# Varying a nanobody against ribosomal protein uS15c

The target is small ribosomal subunit protein uS15c from Mesangiospermae.

Target sequence: MKKNSVISQEEKKGSAAFQVFGFTNKIRRLSAHLELHKKDYSSQRGLRKILGKRQRLLAYFSKKNRVRYKELINQLNIREIKR

Starting nanobody, numbered sequentially along the chain: QVQLQESGGGLVQPGGSLRLSCAASGSIGRILSMGWYRQAPGKQREQVATINIFGDTRYADSVKGRFTISRDNAKNTVYLQMNSLKPEDTAVYYCNAAFFSESDDLSRSWGQGTQVTVSS

This is the structural model for those sequences.
Amino acid sequence: MKKNSVISQEEKKGSAAFQVFGFTNKIRRLSAHLELHKKDYSSQRGLRKILGKRQRLLAYFSKKNRVRYKELINQLNIREIKR
Amino acid sequence: QVQLQESGGGLVQPGGSLRLSCAASGSIGRILSMGWYRQAPGKQREQVATINIFGDTRYADSVKGRFTISRDNAKNTVYLQMNSLKPEDTAVYYCNAAFFSESDDLSRSWGQGTQVTVSS
């Protein structure tokens, strides 16, 4: 029984889908915080970094499993931007 | 890992109202969204309304303005308020939850379904 253990190990330590969920949760919290604290530049920088991490992971996940990618972004209400 | 208990279906006349309830138990901390789907005889199951953990809602065009989905986080329960019911709303209504399994895979759980019949 041959396995691609790299993918299995990622799922055990926080699958790509689960990591996208974690980033999305933090993005929502930071965005709400910044509505009340607009001059918190440290949090603004943190938000930009997390947005970048999520975008890269979404791009990876979109190539790895298009069907599950589509379901995930629908469940989390993440707008898909195509070009 | 996520169990769903539905209630609230029944027989109503056109123009009437019903409220469906779906209580979730088990691994509720791993739920991303909950919602309602329906299936009429001979038709494919269709999404009716969903609400995610952030409060974002989605509705099928055929029910917008008539149905409202809401969530009570303390009770881990979602509700579907169905107003101005029409005969074409007749279907089995299924509660659904999307959640992360123990292996962090995105999974779904379904209720057994509750019949809604709109007839004079």

All structures and effects on binding described here come from computer predictions, not from measurements.

## The aromatic contacts and their surroundings

Variant 1. The binder's Phe54, in CDR2, packs against Thr24, Asn25 and Arg28 on a target helix. What does Phe54Pro do?

Prediction: The modelled interface deteriorates sharply, and no reliable pose emerges. Proline probably covers too little of the helix, and its ring may also constrain the loop's backbone.

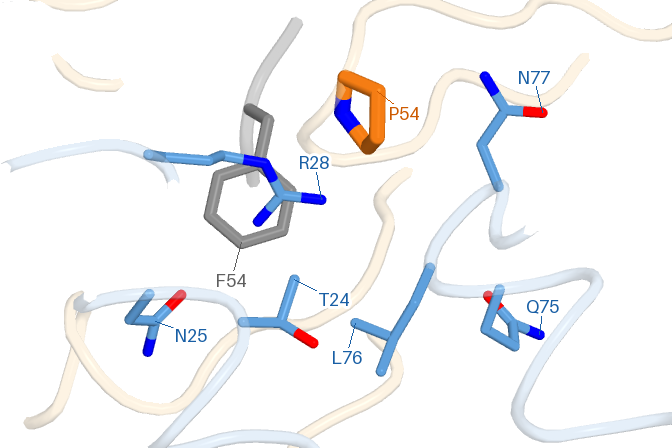
Phe54Pro near target Thr24, Asn25 and Arg28, with the old side chain in gray, the new one in orange and target residues in blue. Only one of the repeated predictions is pictured each time, with dashes for its possible hydrogen bonds; the discussion ignores those that don't recur across predictions.

Variant 2. How does Phe54Asn fare against the same three target residues?

Prediction: Predicted affinity is lower, and the binder's placement is uncertain. A short amide can form hydrogen bonds, but it likely cannot replace the broad face of a phenyl ring.

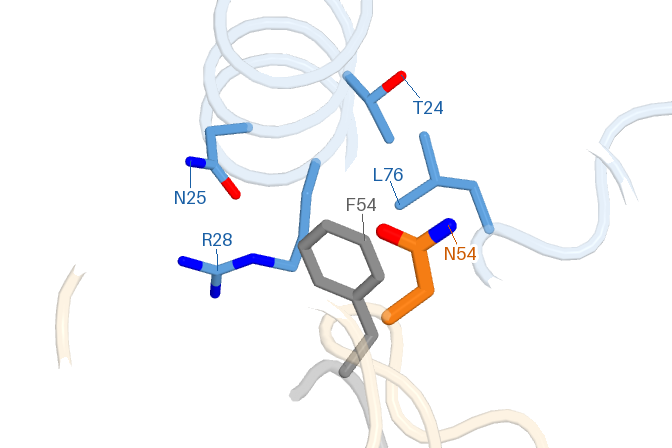
Phe54Asn with target Thr24, Asn25, Arg28 and Leu76.

Variant 3. In CDR3, the binder's Phe100 rests on target Ala17, Phe18 and Phe21. What follows from Phe100Trp?

Prediction: The modelled interface deteriorates, leaving no dependable pose. Tryptophan is still aromatic, so its larger size or different shape may be the difficulty in this hydrophobic patch.

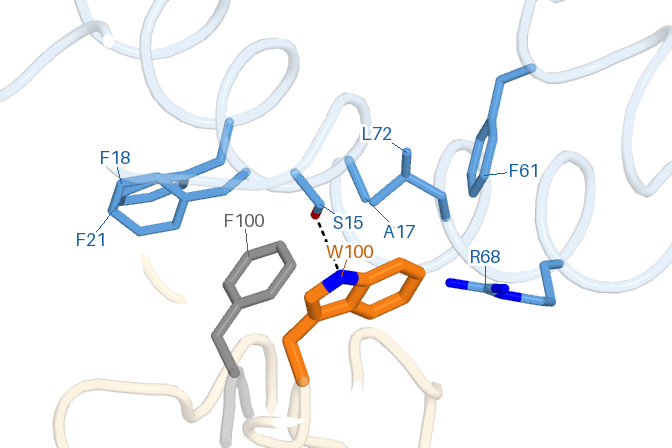
Phe100Trp among target residues including Ala17, Phe18 and Phe21.

Variant 4. The binder's Phe54 lies on target Thr24, Asn25 and Arg28, while its Ala98, in CDR3, sits against target Gln75. What is the effect of Phe54Leu/Ala98Lys?

Prediction: Predicted affinity is much lower, and the complex cannot be placed with confidence. Leucine lacks the flat ring, and lysine may crowd the space alanine occupied, but their effects cannot be separated. The starting design remains the running best.

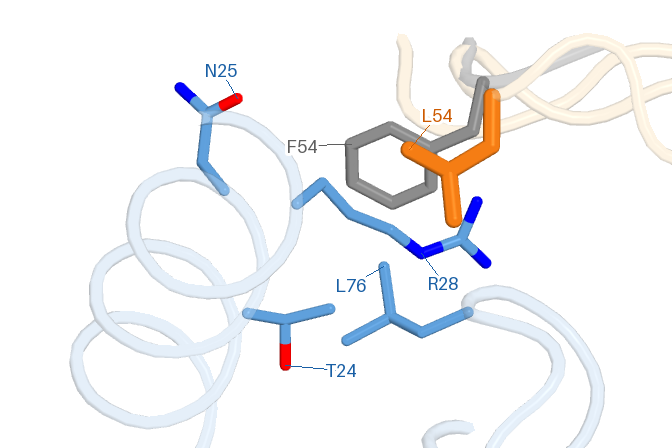
Phe54Leu, laid onto the earlier design's pose, with target Thr24, Asn25, Arg28 and Leu76.

## Along CDR3 and CDR1

Variant 5. The binder's Leu106, in CDR3, packs on Glu71 and Leu72 of another target helix. What happens with Leu106Glu?

Prediction: The modelled interface holds about level, so the mutation is not kept. The pose shifts, and the glutamate finds no lasting partner. Binder Phe100 and Asp104 lose their packing on target Phe18, while Phe100 gains target Phe61, and binder Ile53 and Phe54 reach target Leu76. These gains may offset the losses.

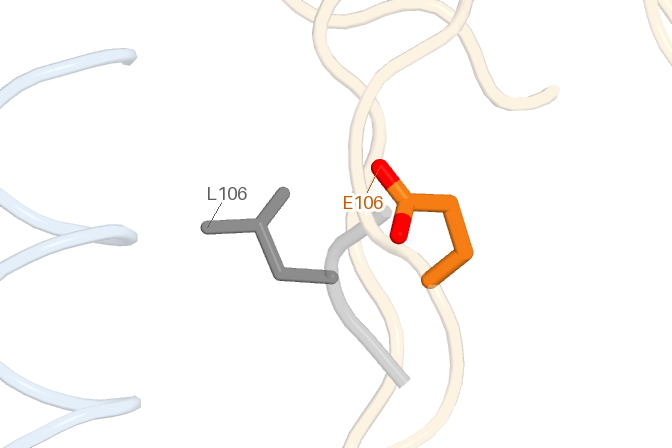
Leu106Glu, with the old binder laid onto the new pose and no target residue near enough to draw.

Variant 6. What about the opposite charge, Leu106Arg, where the leucine meets target Glu71 and Leu72?

Prediction: Predicted affinity is again about the same, and leucine stays. The arginine forms no stable contact, even with target Glu71. In a shifted pose, binder Phe54 gains target Phe21 and Leu76, binder Phe100 trades target Phe18 and Phe21 for Phe61, and binder Asp104 leaves target Phe18. Since both charges move the binder, the leucine probably helps to set its position.

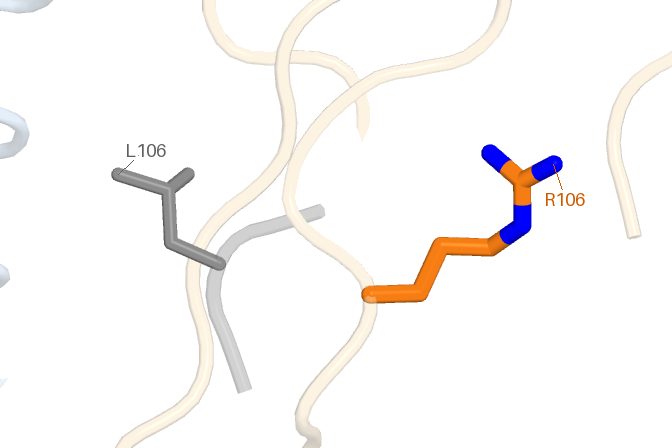
Leu106Arg, with the old binder laid onto the new pose and no target residue within drawing range.

Variant 7. The binder's Ser103, in CDR3, only grazes target Glu11. Does Ser103Thr matter?

Prediction: The modelled interface is essentially unchanged, and the mutation is dropped. Threonine has no persistent target contact, which suggests a peripheral position. A hydrogen bond from binder Asp56 to target Asn77 disappears, for no evident local reason.

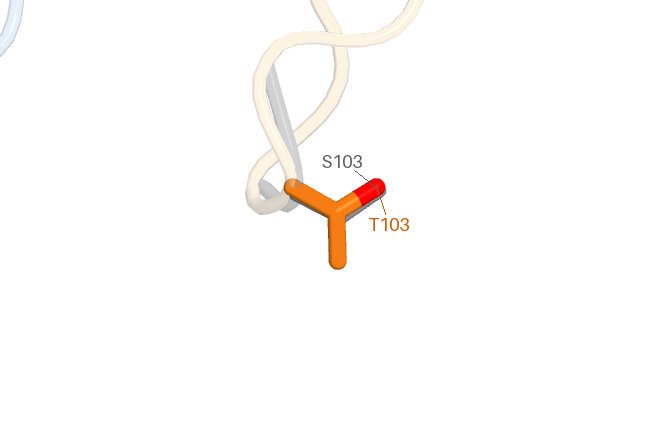
Ser103Thr, with the old binder laid onto the new pose and no target residue close enough to show.

Variant 8. In CDR1, the binder's Leu32 packs on target Leu76. How does Leu32His compare?

Prediction: Predicted affinity is far lower, with no trustworthy pose. A flat, polar imidazole is probably a poor partner for the target leucine's hydrocarbon side chain.

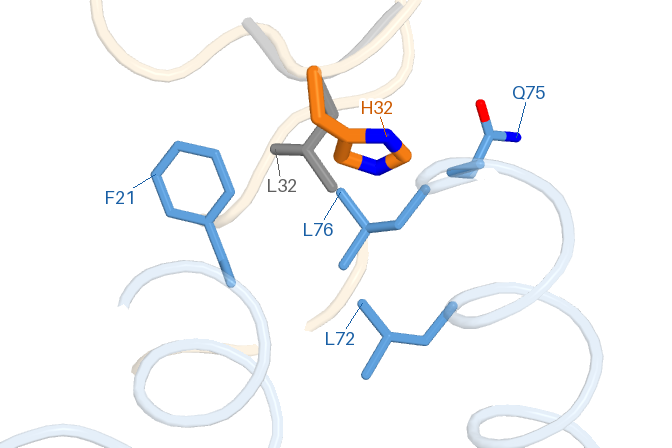
Leu32His, laid onto the earlier design's pose, with target Phe21, Leu72, Gln75 and Leu76.

Variant 9. The binder's Arg108, in CDR3, forms a salt bridge with target Glu71. What does Arg108Phe bring?

Prediction: The modelled interface improves, and this variant becomes the running best. The ring packs on target Glu71, and binder Ser33 gains packing on target Gln75. Salt bridges near solvent often contribute little, so covering the glutamate's carbon chain may be worth more here than pairing with its charge.

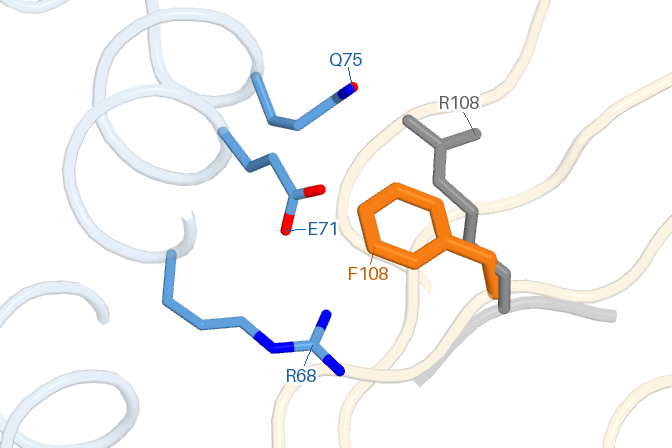
Arg108Phe with target Arg68, Glu71 and Gln75.

Variant 10. In the running best, which now carries Phe108, the binder's Asp104 in CDR3 leans on target Phe18. What is the result of Asp104Gly?

Prediction: Predicted affinity hardly moves, and aspartate is retained. Glycine only brushes target Gly14, Ser15, Ala17 and Phe18. The aspartate side chain apparently adds little, as might be expected of a carboxylate against a hydrophobic ring.

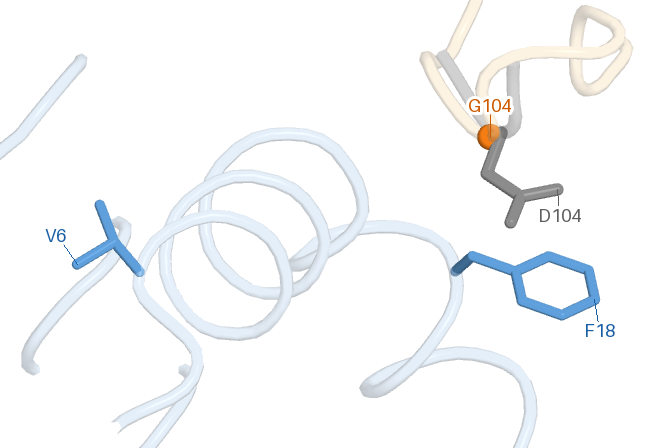
Asp104Gly with target Val6 and Phe18.

## CDR2 and the adjoining loops

Variant 11. The binder's Asp56, in CDR2, forms a salt bridge with target Arg28, and both hydrogen-bonds to and packs on target Asn77. Its Asp104 touches target Phe18. How does Asp56Asn/Asp104Glu perform?

Prediction: The modelled interface deteriorates greatly, and the pose is unresolved. Losing the charge that pairs with target Arg28 is a plausible cause. However, neither mutation is tested alone, and tolerance of glycine at binder position 104 does not show that a longer side chain fits.

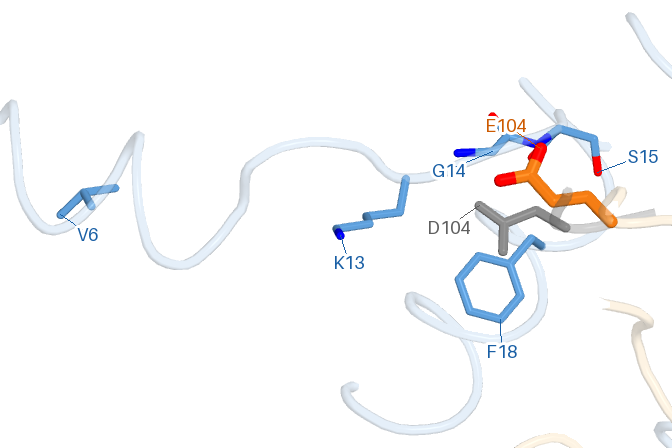
Asp104Glu with target Val6, Lys13, Gly14, Ser15 and Phe18.

Variant 12. In the running best, the binder's Arg58 in CDR2 makes only light contact with target Asn74 and Asn77. What comes of Arg58Asp?

Prediction: Predicted affinity is much lower, and no convincing pose is found. The old contacts alone do not explain so large a loss. Aspartate may be too short and unable to donate hydrogen bonds, or its charge may be unfavorable so near binder Asp56.

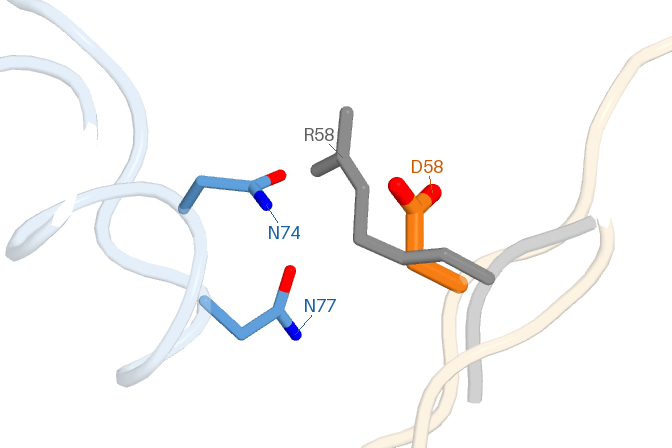
Arg58Asp with target Asn74 and Asn77.

Variant 13. Binder Asp56 links target Arg28 and Asn77. How does the interface respond to Asp56Trp?

Prediction: The modelled interface deteriorates severely, and the binder has no well-defined placement. Tryptophan removes the negative charge and adds considerable bulk. Together with variant 11, this suggests that the site favors a small acidic residue.

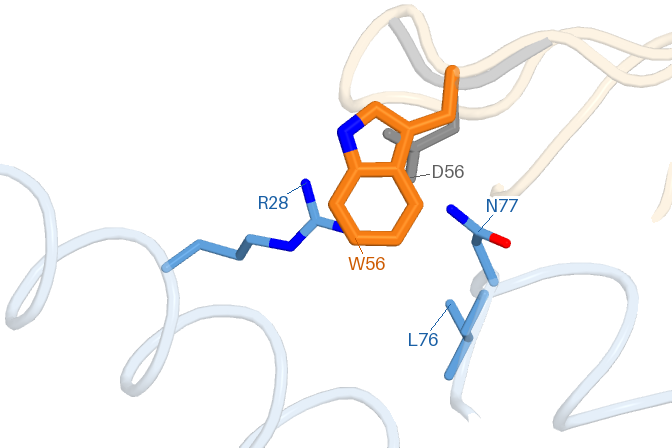
Asp56Trp, laid onto the earlier design's pose, with target Arg28, Leu76 and Asn77.

Variant 14. Binder Phe100 covers target Ala17, Phe18 and Phe21. What does Phe100Leu change?

Prediction: Predicted affinity is far lower, and the pose is unreliable. Leucine is hydrophobic, but smaller and not flat. Since tryptophan also loses ground, the patch seems to favor the particular size and shape of a phenyl ring.

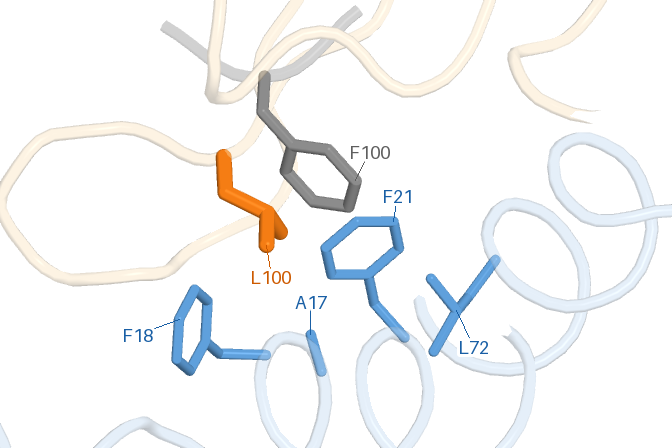
Phe100Leu with target Ala17, Phe18, Phe21 and Leu72.

Variant 15. Binder Arg58 skims target Asn74 and Asn77. Where does Arg58His leave the design?

Prediction: The modelled interface deteriorates, though less than with aspartate. Histidine keeps only a faint contact with target Asn77. Being shorter and mostly uncharged, it probably lacks the reach or the positive charge that suits this position.

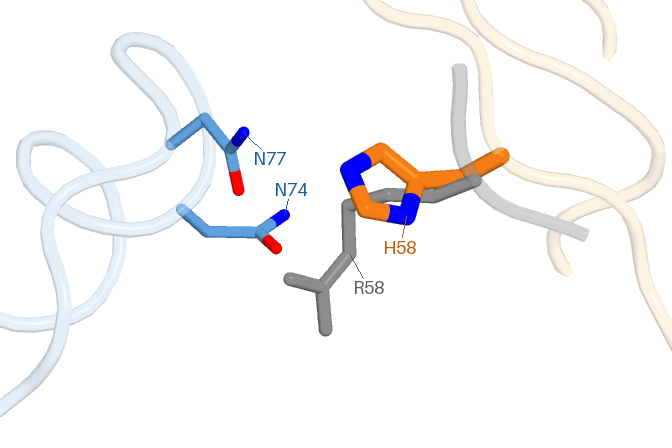
Arg58His with target Asn74 and Asn77.

Variant 16. Binder Phe54 still lies on target Thr24, Asn25 and Arg28. What is expected of Phe54Gln?

Prediction: Predicted affinity is much lower, with no settled pose. Glutamine reaches farther than asparagine, yet neither amide makes up for the ring. Although these target residues are polar, they appear to serve mainly as a packing surface.

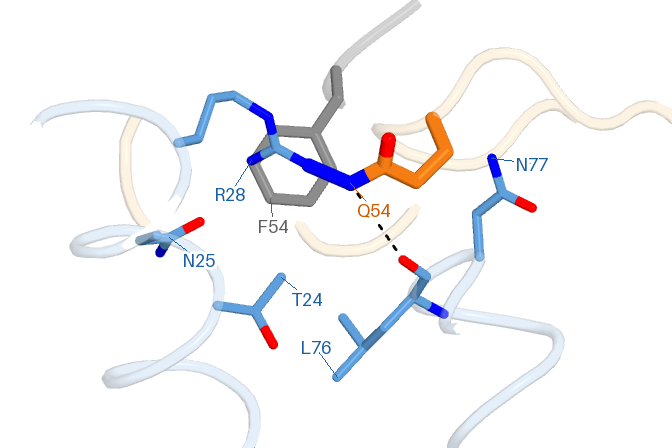
Phe54Gln with target Thr24, Asn25, Arg28, Leu76 and Asn77.

Variant 17. Binder Phe54 packs on target Thr24, Asn25 and Arg28. Binder Leu106 packs on target Glu71 and Leu72, with a backbone hydrogen bond to target Arg68. What does Phe54Asp/Leu106Ile yield?

Prediction: The modelled interface deteriorates markedly, and the pose cannot be trusted. Aspartate could in principle pair with target Arg28, but every variant lacking binder Phe54 has fared worse. Loss of the ring is the likelier cause, although isoleucine is not tested separately.

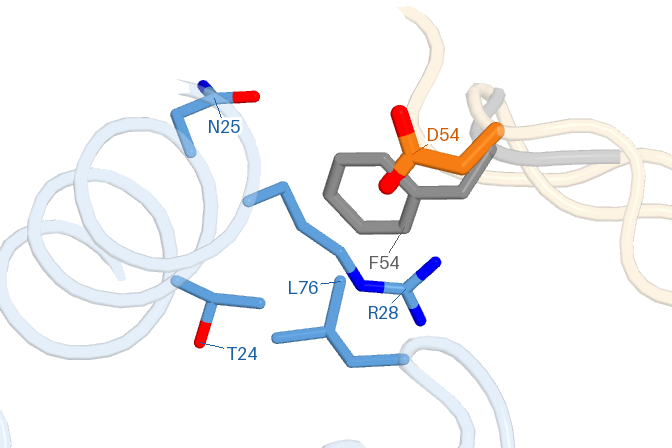
Phe54Asp, laid onto the earlier design's pose, with target Thr24, Asn25, Arg28 and Leu76.

Variant 18. Binder Arg58 lightly touches target Asn74 and Asn77, and binder Asp105, in CDR3, just reaches target Gly14. What is the outcome of Arg58Lys/Asp105Glu?

Prediction: Predicted affinity is higher, and both mutations enter the running best. Lysine hydrogen-bonds to target Asn74, including its backbone, while the glutamate only grazes target Ser15. Unlike aspartate or histidine, lysine preserves length and positive charge, and its compact tip may fit better than arginine's. The contacts point toward lysine, but the gain belongs to the pair.

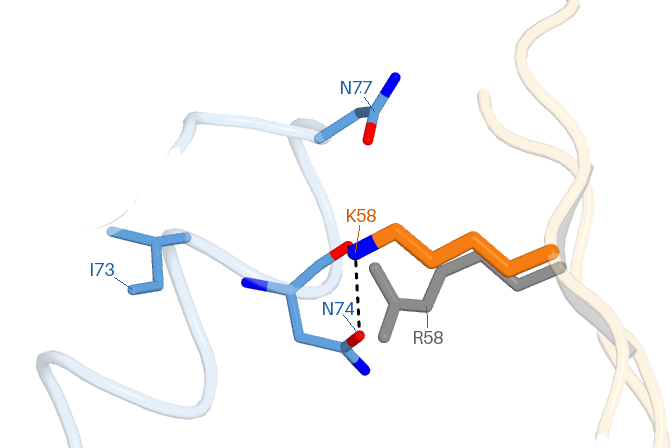
Arg58Lys with target Ile73, Asn74 and Asn77.

Variant 19. In the updated running best, the binder's Leu32 in CDR1 packs on target Gln75. What does Leu32Ile do?

Prediction: The modelled interface improves, and the mutation is carried forward. Isoleucine packs on target Phe21 and Leu76 as well as Gln75. Unlike histidine, it keeps the site nonpolar, and branching closer to the backbone probably helps it fit between the target helices.

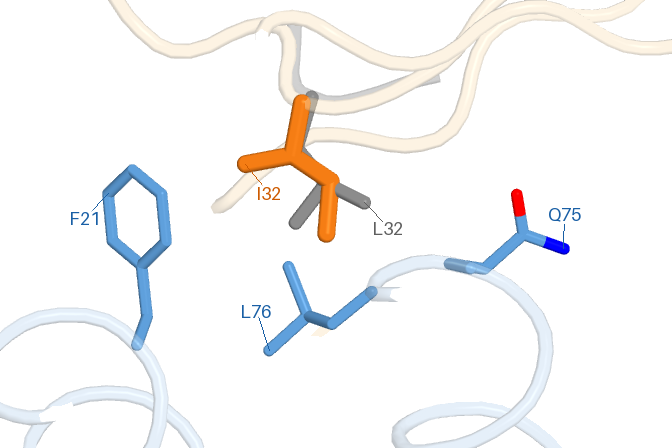
Leu32Ile with target Phe21, Gln75 and Leu76.

## What the target asks of a binder

The best design overall is variant 19, which carries Leu32Ile/Arg58Lys/Asp105Glu/Arg108Phe. Its predicted affinity is far higher than that of the starting nanobody, and its interface is modelled with confidence.

Final sequence: QVQLQESGGGLVQPGGSLRLSCAASGSIGRIISMGWYRQAPGKQREQVATINIFGDTKYADSVKGRFTISRDNAKNTVYLQMNSLKPEDTAVYYCNAAFFSESDELSFSWGQGTQVTVSS

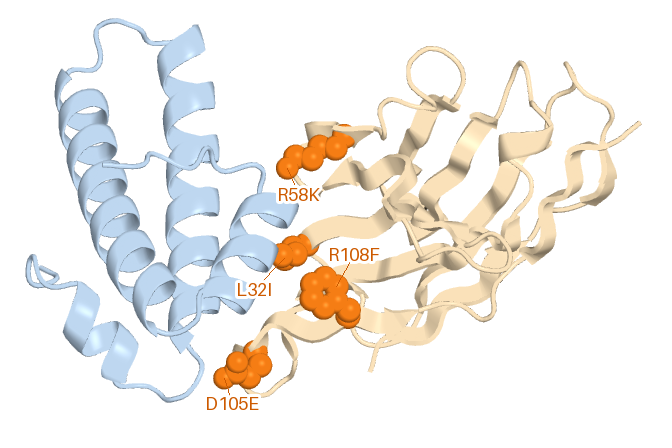
The whole final complex, with the target in pale blue, the binder in pale orange and the side chains that differ from the start as orange spheres.

The predictions favor a binder that packs closely on the target's helices. Phenylalanine is preferred at binder position 54, against target Thr24, Asn25 and Arg28, and at binder position 100, against target Ala17, Phe18 and Phe21. Isoleucine suits binder position 32, where target Phe21, Gln75 and Leu76 meet. At binder position 108, phenylalanine packing on target Glu71 and Gln75 does better than the original salt bridge.

The favored polar residues are aspartate at binder position 56, for target Arg28 and Asn77, and a long, positive side chain at binder position 58, with lysine engaging target Asn74 in the best design. Binder Ser33 and Asn52 also hydrogen-bond to target Gln75, and binder Ile53 packs on target Phe21, though these positions are never varied. Binder positions 103 and 104 tolerate threonine and glycine respectively, while either charge at 106 shifts the pose without a predicted gain.

The predictions argue against replacing binder Phe54 or Phe100, even with another aromatic at 100. They also disfavor a polar ring at binder position 32, a bulky neutral residue at 56, and a short or acidic side chain at 58.